Side-chain recognition between a nanobody and SdhE

The target was the bacterial FAD assembly factor SdhE: MNDLETDARRTLWRSRRGLLELDLLLPPFTRARYQLLDAAERAAYRALLEREDTEIWSWLQHRTTPDAPELLSIVEAILRFNTCAAQHAELN

The starting binder was a nanobody (VHH): QVQLQESGGGLVQAGGSLRLSCAASGSTYPLILMGWYRQAPGKQREFVAISGVDGTRYAGSVKGRFTISRDNAKNTVYLQMNSLEPEDTAVYYCNVWDLYGSYWGQGTQVTVSA

Backbone model:
């Protein structure tokens, strides 16, 4: 197993959250998109996962905005992924 | 503005089944999370089941007896409730979430008689 695969498996585990909404939004993004991210984006996602559940959830709900552009970018990627998945399911 | 229409509640004997439906209309964005909560008299509203685009979760008290499903073409979420017990008696609320907000139904009464 290479370093990226090991990193992805660990990151998937850390994307499991106690807050129900996050547990439904973060692991699917991690499974589908994490290994396709570049190194800077992966680092930003790992940094996002270090934050408290309520803070992450407030970003995803547009109640607050992350204080760093790389965190904002990854929040938007999470939202785009889940919106696209929902839209694809509607069309099928 | 998203509007929710719930149906399927009623009175049933213990051991029976009911199927709840909740149809969402007026949504501009895909519905990402859809779920069910319930509130019995004198108690706090409690989680029952939720469906994301890729996964479902259940409260421990209903797991194995209740099944959530969704029809994305109709923007409708269902709750199949089997092996009903008197403790399942409550008002059941539909909750859906899109990119910009969450929306609640008016609730439907489910009453399970002994």
């Amino acid at each position: 197993m290479n370093d990226l695969e090991t990193d992805a498996r660990r990151t998937l585990w850390r994307s499991r959250r106690g807050l129900l909404e996050l547990d439904l939004l973060l692991p699917p993004f991690t499974r589908a998109r994490y290994q396709l991210l570049d190194a800077a984006e992966r680092a930003a996602y790992r940094a996002l996962l270090e934050r408290e559940d309520t803070e992450i959830w407030s970003w995803l709900q547009h109640r607050t905005t992350p204080d760093a552009p790389e965190l904002l970018s990854i929040v938007e990627a999470i939202l785009r992924f889940n919106t696209c998945a929902a839209q694809h399911a509607e069309l099928n | 503005q998203v509007q929710l229409q719930e149906s399927g509640g009623g009175l049933v004997q213990a051991g029976g089944s009911l199927r709840l439906s909740c149809a969402a209309s007026g949504s501009t964005y895909p519905l990402i999370l859809m779920g069910w909560y319930r509130q019995a008299p004198g108690k706090q509203r409690e989680f029952v089941a939720i469906s994301g685009v890729d996964g479902t979760r259940y409260a421990g008290s209903v797991k194995g007896r209740f099944t959530i499903s969704r029809d994305n073409a109709k923007n409708t979420v269902y709750l199949q409730m089997n092996s009903l017990e008197p403790e399942d008696t409550a008002v059941y609320y539909c909750n859906v979430w899109d990119l910009y907000g969450s929306y609640w139904g008016q609730g439907t009464q489910v009453t399970v008689s002994a």

All structures and binding outcomes described here were computed, not measured. Residues are numbered sequentially along each chain, without an antibody numbering scheme.

The site was mostly helical. In one part, the target's Leu20, Glu21 and Leu24 were covered by the binder's Leu33, Phe47, Ile50 and Arg57. In another, the target's helix from Leu79 to Glu90 met the binder's Pro30, Val53, Asn72 and Leu99. The binder's Trp97 lay against the target's Leu25 and Trp57, and its Tyr100 against the target's loop residue His62. Salt bridges joined binder Arg57 to target Asp23, and binder Asp54 to target Arg31. Each candidate was made from the best design so far, called the reference, and compared with it.

Following V53T and L99I, the binder was predicted to bind SdhE more strongly. In CDR2, Thr53 rested on the target's Ala85 and Ala86, as the similarly shaped valine had. In CDR3, Ile99 kept the contact with target Leu79 and added a backbone hydrogen bond to target His62, while the binder's Ile32 settled against target Asn82 and Thr83. Branching nearer the backbone may have seated CDR3 better, but neither swap was tested alone. Both were carried into the new reference.

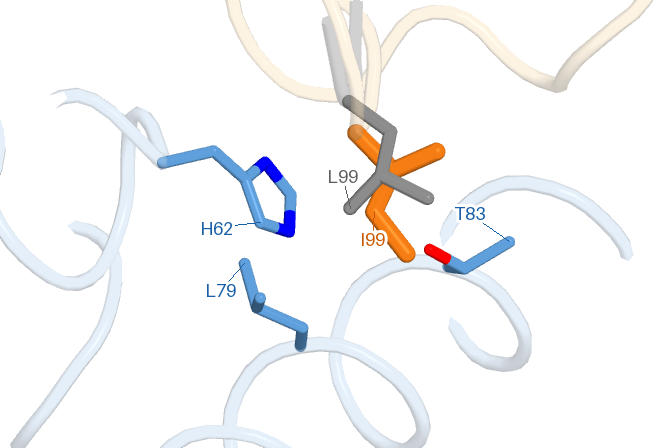
The L99I swap near target His62, Leu79 and Thr83, with the old side chain in gray, the new one in orange and the target's residues in blue. Only one of the repeated predictions is pictured each time, with dashes for its possible hydrogen bonds; the description keeps to bonds found in a majority of the models.

Predicted affinity following L33F and R57G turned out far lower, and the reference stood. Leu33 in CDR1 had touched target Glu21 and Leu24. Arg57 in CDR2 had lain along target Leu20 and Leu24 while pairing its charge with Asp23. The candidate had no reliable bound arrangement. Glycine could fill neither of arginine's roles, and phenylalanine may have crowded the neighboring surface.

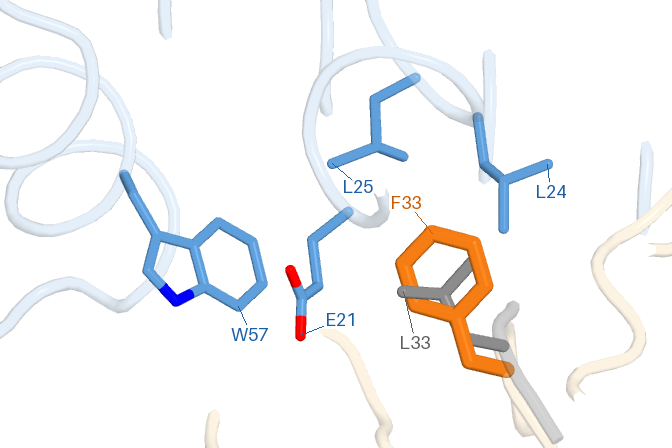
The L33F swap beside target Glu21, Leu24, Leu25 and Trp57.

In the modelled complex, the candidate with P30S and I32M bound far less favorably than the reference and was set aside. These CDR1 positions had shared a target helix, Pro30 meeting its Thr83, Ala86 and Gln87, and Ile32 its Asn82 and Thr83. The new contacts could not be assigned with confidence. Trading a rigid ring and a branched side chain for more flexible residues may have loosened the loop.

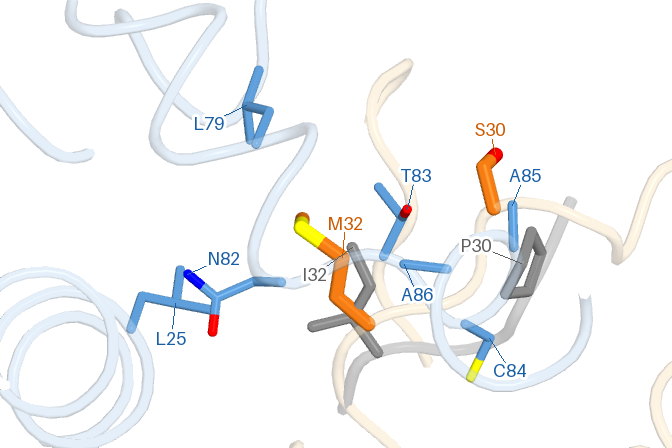
The I32M and P30S swaps, with target residues including Asn82, Thr83 and Ala86.

As for I50L and S51F, the pair greatly weakened predicted affinity and was not kept. In the reference's CDR2, Ile50 had pressed on target Leu24, which Ser51 only grazed. No trustworthy placement emerged for the candidate. There may have been no room for a ring in place of serine, although the reshaping at position 50 could also have contributed.

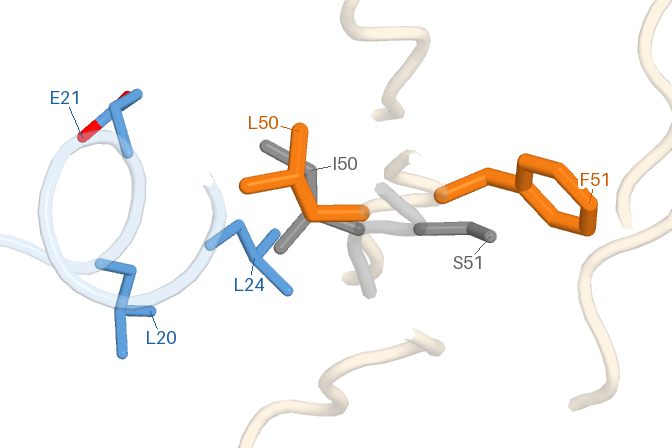
The I50L and S51F swaps beside target Leu20, Glu21 and Leu24.

Given I32V and L33Y, the binder was expected to bind far worse, so the reference remained. Valine shortened the side chain that had met target Asn82 and Thr83, and tyrosine put a large ring where leucine had met target Glu21 and Leu24. The resulting complex was uncertain. Together with L33F, this suggested little room for aromatics at position 33, though each had come with another swap.

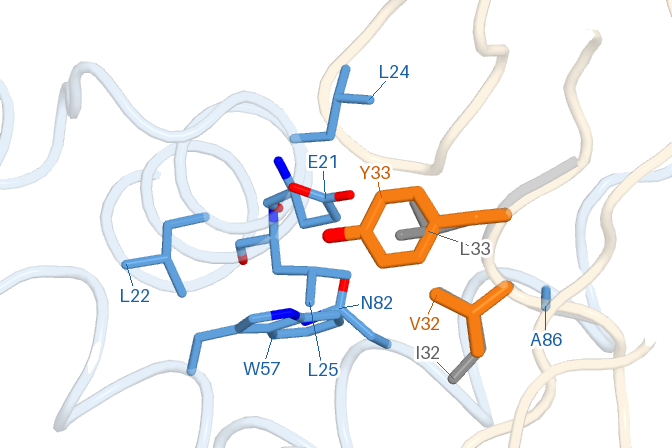
The L33Y and I32V swaps laid onto the reference pose, near target Glu21, Leu24, Trp57 and Asn82.

Following G52A and I99L, the binder was predicted to bind much more weakly, and both swaps were dropped. Gly52 in CDR2 had only brushed target Leu24, while Ile99 had engaged target His62 and Leu79. The candidate could not be placed securely. Since the starting design had docked with Leu99, suspicion fell more on Ala52, whose methyl group may have disturbed a tight space or a backbone shape suited to glycine.

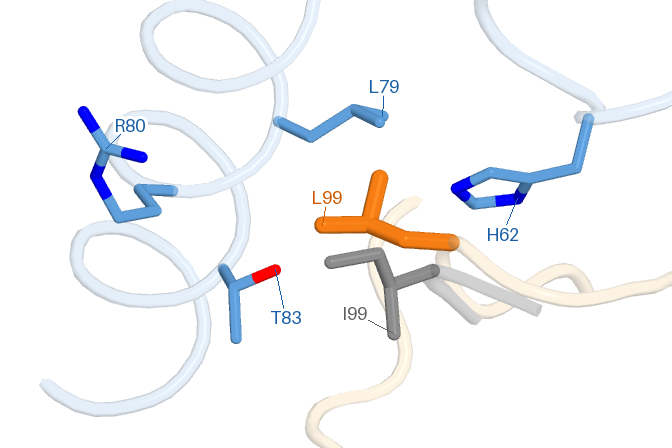
The I99L swap laid onto the reference pose, near target His62, Leu79, Arg80 and Thr83.

Computed affinity following G52K and D54K came out far lower, leaving the reference in place. No dependable pose was found for this altered CDR2. Asp54 had paired with target Arg31 in the starting design, so a lysine there may have been repelled. The other lysine again put a side chain where glycine had lain close to target Leu24.

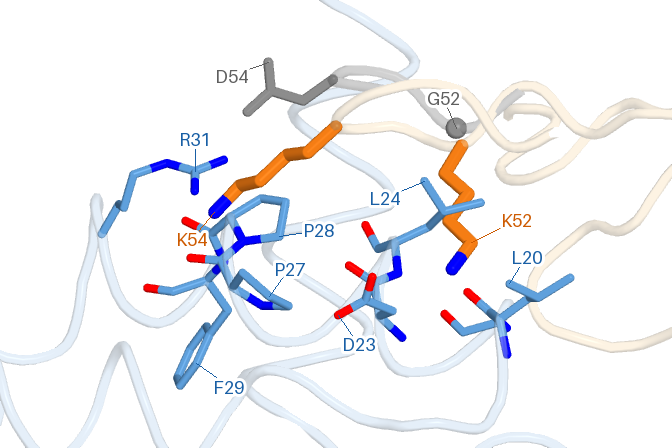
The D54K and G52K swaps laid onto the reference pose, near target Asp23, Leu24, Pro28 and Arg31.

When modelled with the target, the candidate with D98T and Y100D bound far more favorably than the reference and replaced it. The contacts did not explain the gain. In CDR3, position 98 had no lasting contact with SdhE before or after, and Asp100 gave up tyrosine's packing against target His62. The binder's Ile99 also lost its hydrogen bond to that histidine, and its Arg57 came near the like charge of target Arg16. Moving the negative charge along the loop may have changed its preferred shape.

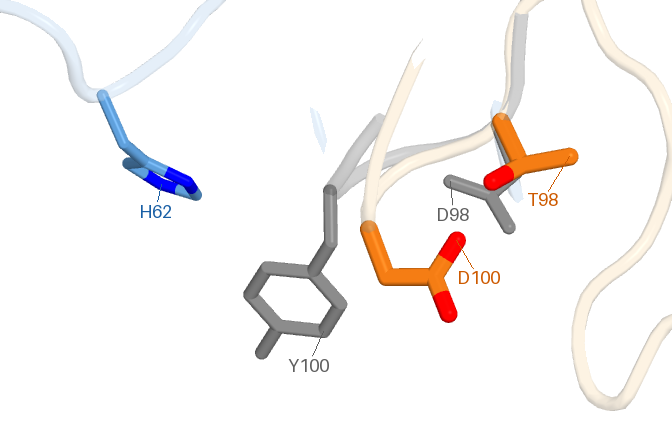
The Y100D and D98T swaps, shown with target His62.

The swap L33I weakened predicted affinity and was not retained. In CDR1, Leu33 had by now been touching target Glu21, Leu24 and Leu25. Isoleucine kept Glu21 and Leu25 but lost Leu24, and a new contact between binder Ile50 and target Leu20 evidently did not compensate. Because the two side chains are isomers, the result pointed to shape: leucine's more distant branch seemed to fit this surface better.

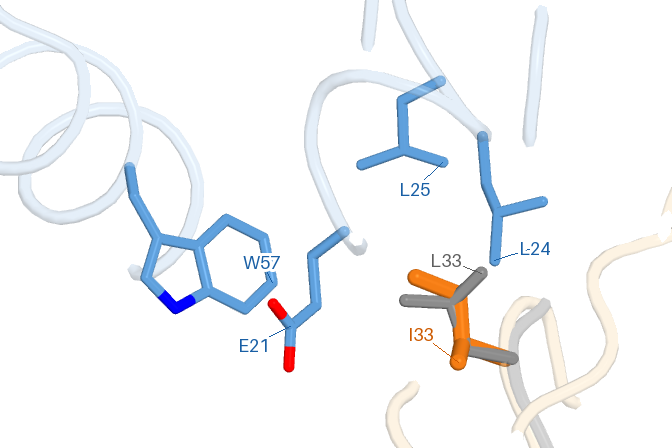
The L33I swap beside target Glu21, Leu24, Leu25 and Trp57.

With P30Y and W97Y, the binder was expected to bind far worse, and the reference held. In CDR1, Tyr30 kept target Thr83 but lost proline's contacts with Ala86 and Gln87. In CDR3, Tyr97 kept target Trp57 and exchanged Leu25 and Leu79 for Gln61. The whole binder shifted, gaining contacts that included a backbone hydrogen bond from its Leu31 to target Cys84, while its Thr53 and Asn72 left target Ala86 and Ala89. A bulky ring at position 30 may have displaced it along the helix, but the two effects were not separated.

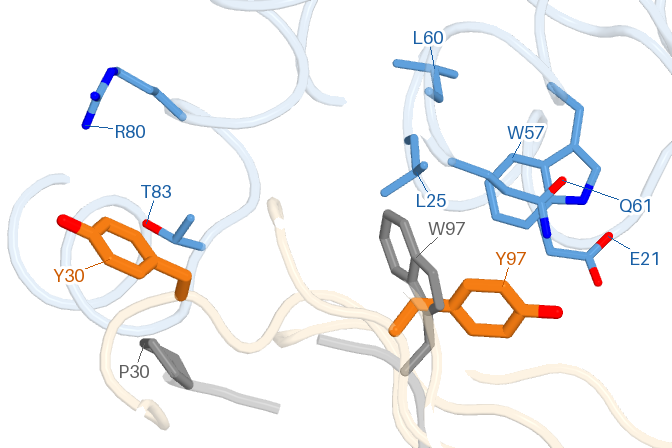
The W97Y and P30Y swaps, with target residues including Leu25, Trp57, Gln61 and Thr83.

In the computed complex, the candidate with W97D and I99D bound far less favorably than the reference and was discarded. Trp97 had covered target Leu25, Trp57 and Leu79, and Ile99 had shared Leu79. No clear binding geometry remained. Carboxylates are costly to strip of water, and this hydrophobic patch opposite CDR3 probably offered them little in return.

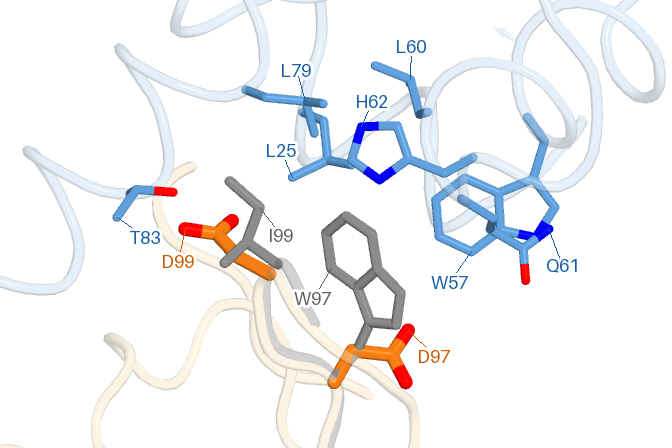
The W97D and I99D swaps laid onto the reference pose, near target Leu25, Trp57 and Leu79.

Following I50Y and T56F, both in CDR2, the binder was predicted to bind more weakly, and neither was adopted. Tyr50 kept isoleucine's contact with target Leu24 and reached Leu20, whereas Phe56 merely skimmed target Leu24, as threonine had. The binder's Thr53 and Asp54 gained packing against target Ala85 and Pro28, respectively. These added contacts did not account for the loss, which may have reflected strain in accommodating the rings.

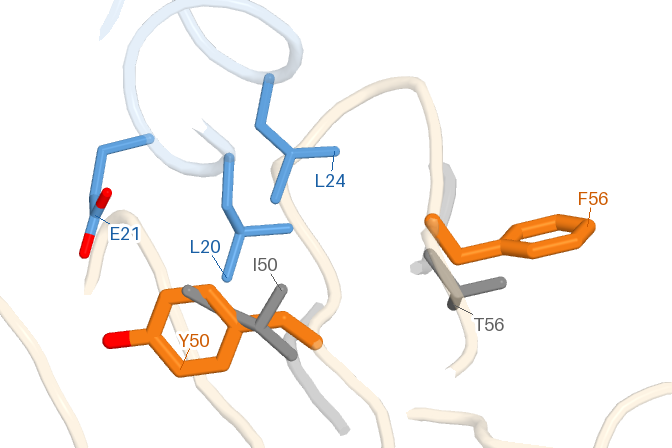
The I50Y and T56F swaps beside target Leu20, Glu21 and Leu24.

Modelled affinity following T53Y turned out lower, so threonine stayed. Thr53 in CDR2 had sat on target Ala86, whereas tyrosine lay against target Pro28 and Ala85. Elsewhere, binder Tyr37 gained a hydrogen bond to target Glu21, and binder Trp97 reached target Leu60. Added contacts again brought no predicted benefit. A compact side chain perhaps sat more snugly against the small alanines of this helix.

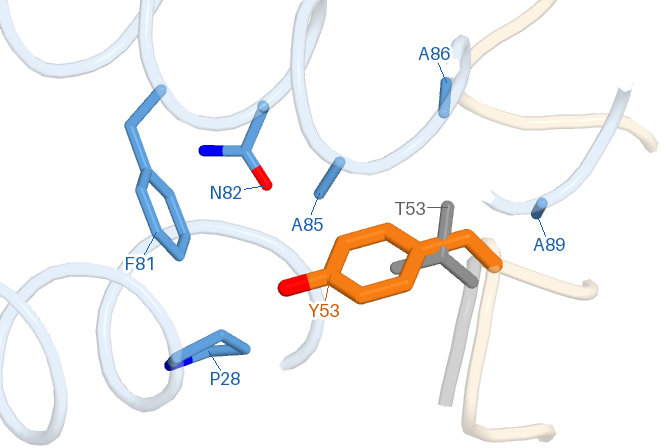
The T53Y swap, with target residues including Pro28, Ala85 and Ala86.

In the modelled complex, the candidate with P30T and I32N bound far less favorably than the reference, which was retained. Pro30 and Ile32 had covered the target's Asn82, Thr83, Ala86 and Gln87, but their replacements could not be positioned reliably. Although that face was largely polar, the result suggested that it was better matched by firm, nonpolar shapes in CDR1 than by added hydrogen-bonding groups.

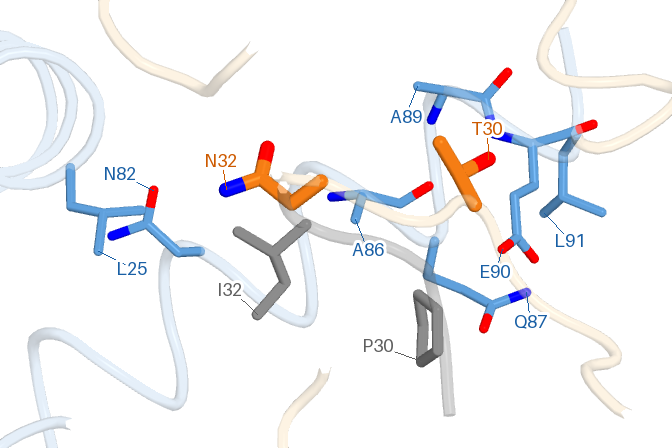
The I32N and P30T swaps laid onto the reference pose, near target Asn82, Ala86 and Gln87.

As for I50R and I99W, they sharply reduced predicted affinity and went no further. Ile50 in CDR2 had rested on target Leu24, and Ile99 in CDR3 on target Leu79. The candidate yielded no convincing pose. Either a charge beside the first leucine or a large indole beside the second could have disrupted close aliphatic packing.

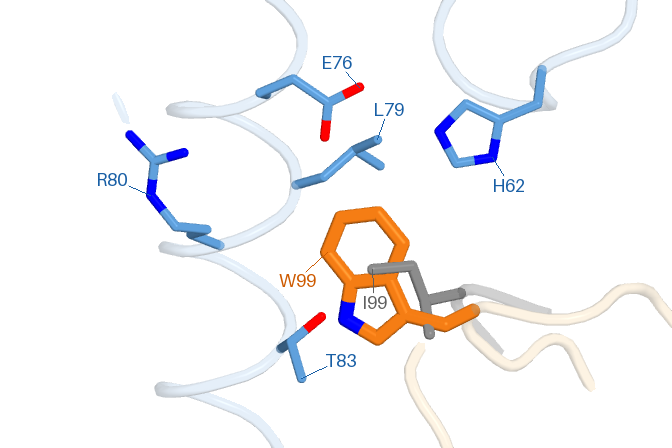
The I99W swap laid onto the reference pose, near target His62, Leu79, Arg80 and Thr83.

Given W97L, the binder was expected to bind better, and this candidate became the reference. In CDR3, Leu97 kept target Trp57, gave up Leu25 and Leu79, and met Gln61. Around it, binder Leu33 reached target Trp57, while the binder's framework Tyr37 hydrogen-bonded to target Glu21 and its Ile50 packed against the same glutamate. Binder Arg57 was no longer near target Arg16, and binder Asn72 left target Ala89. A smaller, still hydrophobic side chain may have let its neighbors close in. Tyr97 had also met target Trp57 and Gln61, but alongside P30Y and in a shifted pose, so those contacts alone were no guarantee.

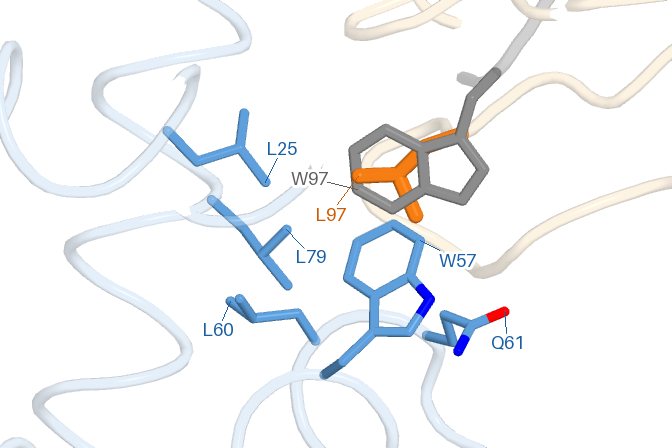
The W97L swap beside target Leu25, Trp57, Leu60, Gln61 and Leu79.

Following D100Y, the binder was predicted to bind about as strongly as before, and the reference kept Asp100. Either residue at this CDR3 position made only glancing contact with target His62. Since restoring tyrosine mattered so little, the earlier gain from D98T and Y100D probably owed more to Thr98, although position 97 had changed in the meantime.

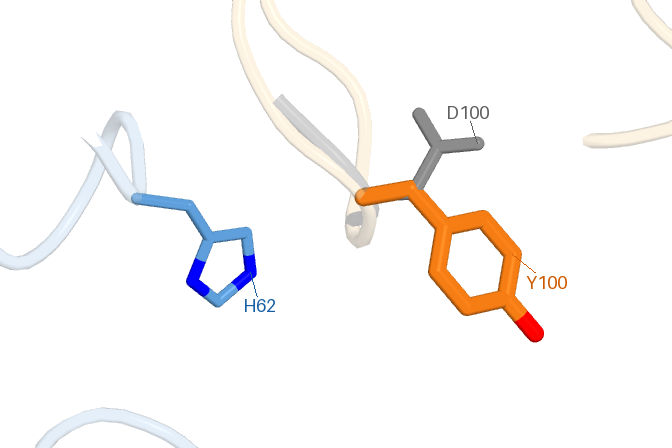
The D100Y swap, shown with target His62.

The best design overall carried V53T, W97L, D98T, L99I and Y100D, and was predicted to bind far better than the starting nanobody: QVQLQESGGGLVQAGGSLRLSCAASGSTYPLILMGWYRQAPGKQREFVAISGTDGTRYAGSVKGRFTISRDNAKNTVYLQMNSLEPEDTAVYYCNVLTIDGSYWGQGTQVTVSA

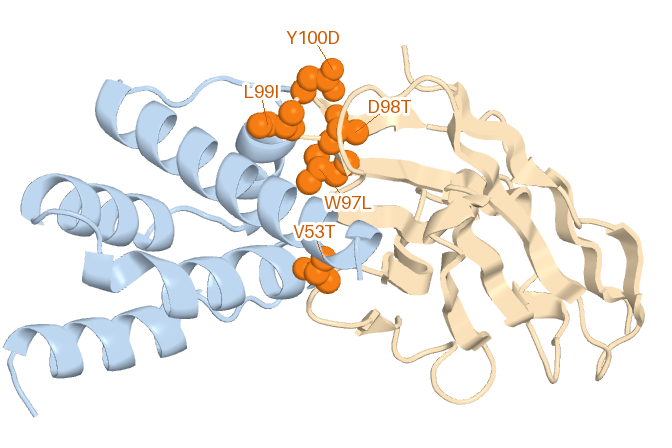
The whole final complex, with the target in pale blue, the binder in pale orange and the side chains that differ from the start as orange spheres.

Its interface was modelled with confidence. The binder's Ile99 again made a backbone hydrogen bond to target His62 and lay against Leu79 and Arg80, and its Ser102 hydrogen-bonded to target Gln61. Binder Asp54 rested on target Pro28, without its original salt bridge.

Taken together, the predictions favored medium-sized aliphatic side chains on the target's hydrophobic surface: binder Leu33 against Leu24, Leu25 and Trp57, binder Ile50 against Leu24, binder Leu97 against Trp57, and binder Ile99 against Leu79. Along the target helix from Asn82 to Gln87, they favored the binder's compact Pro30, Ile32 and Thr53. The binder's Arg57 and Tyr37 supplied polar partners for target Asp23 and Glu21, and its Phe47 covered target Leu20. Threonine appeared preferable to aspartate at binder position 98, while position 100 accepted aspartate or tyrosine.

On the evidence of single swaps, the predictions disfavored isoleucine at binder position 33 and tyrosine at 53, and preferred leucine to tryptophan at 97. Less certainly, because the swaps came in pairs, they disfavored aromatic rings at 30, 33, 50, 51, 56 and 99, charges at 50, 97 and 99, lysine at 54, and replacement of Pro30, Ile32, Gly52 or Arg57. On this surface, they favored close fit over added bulk.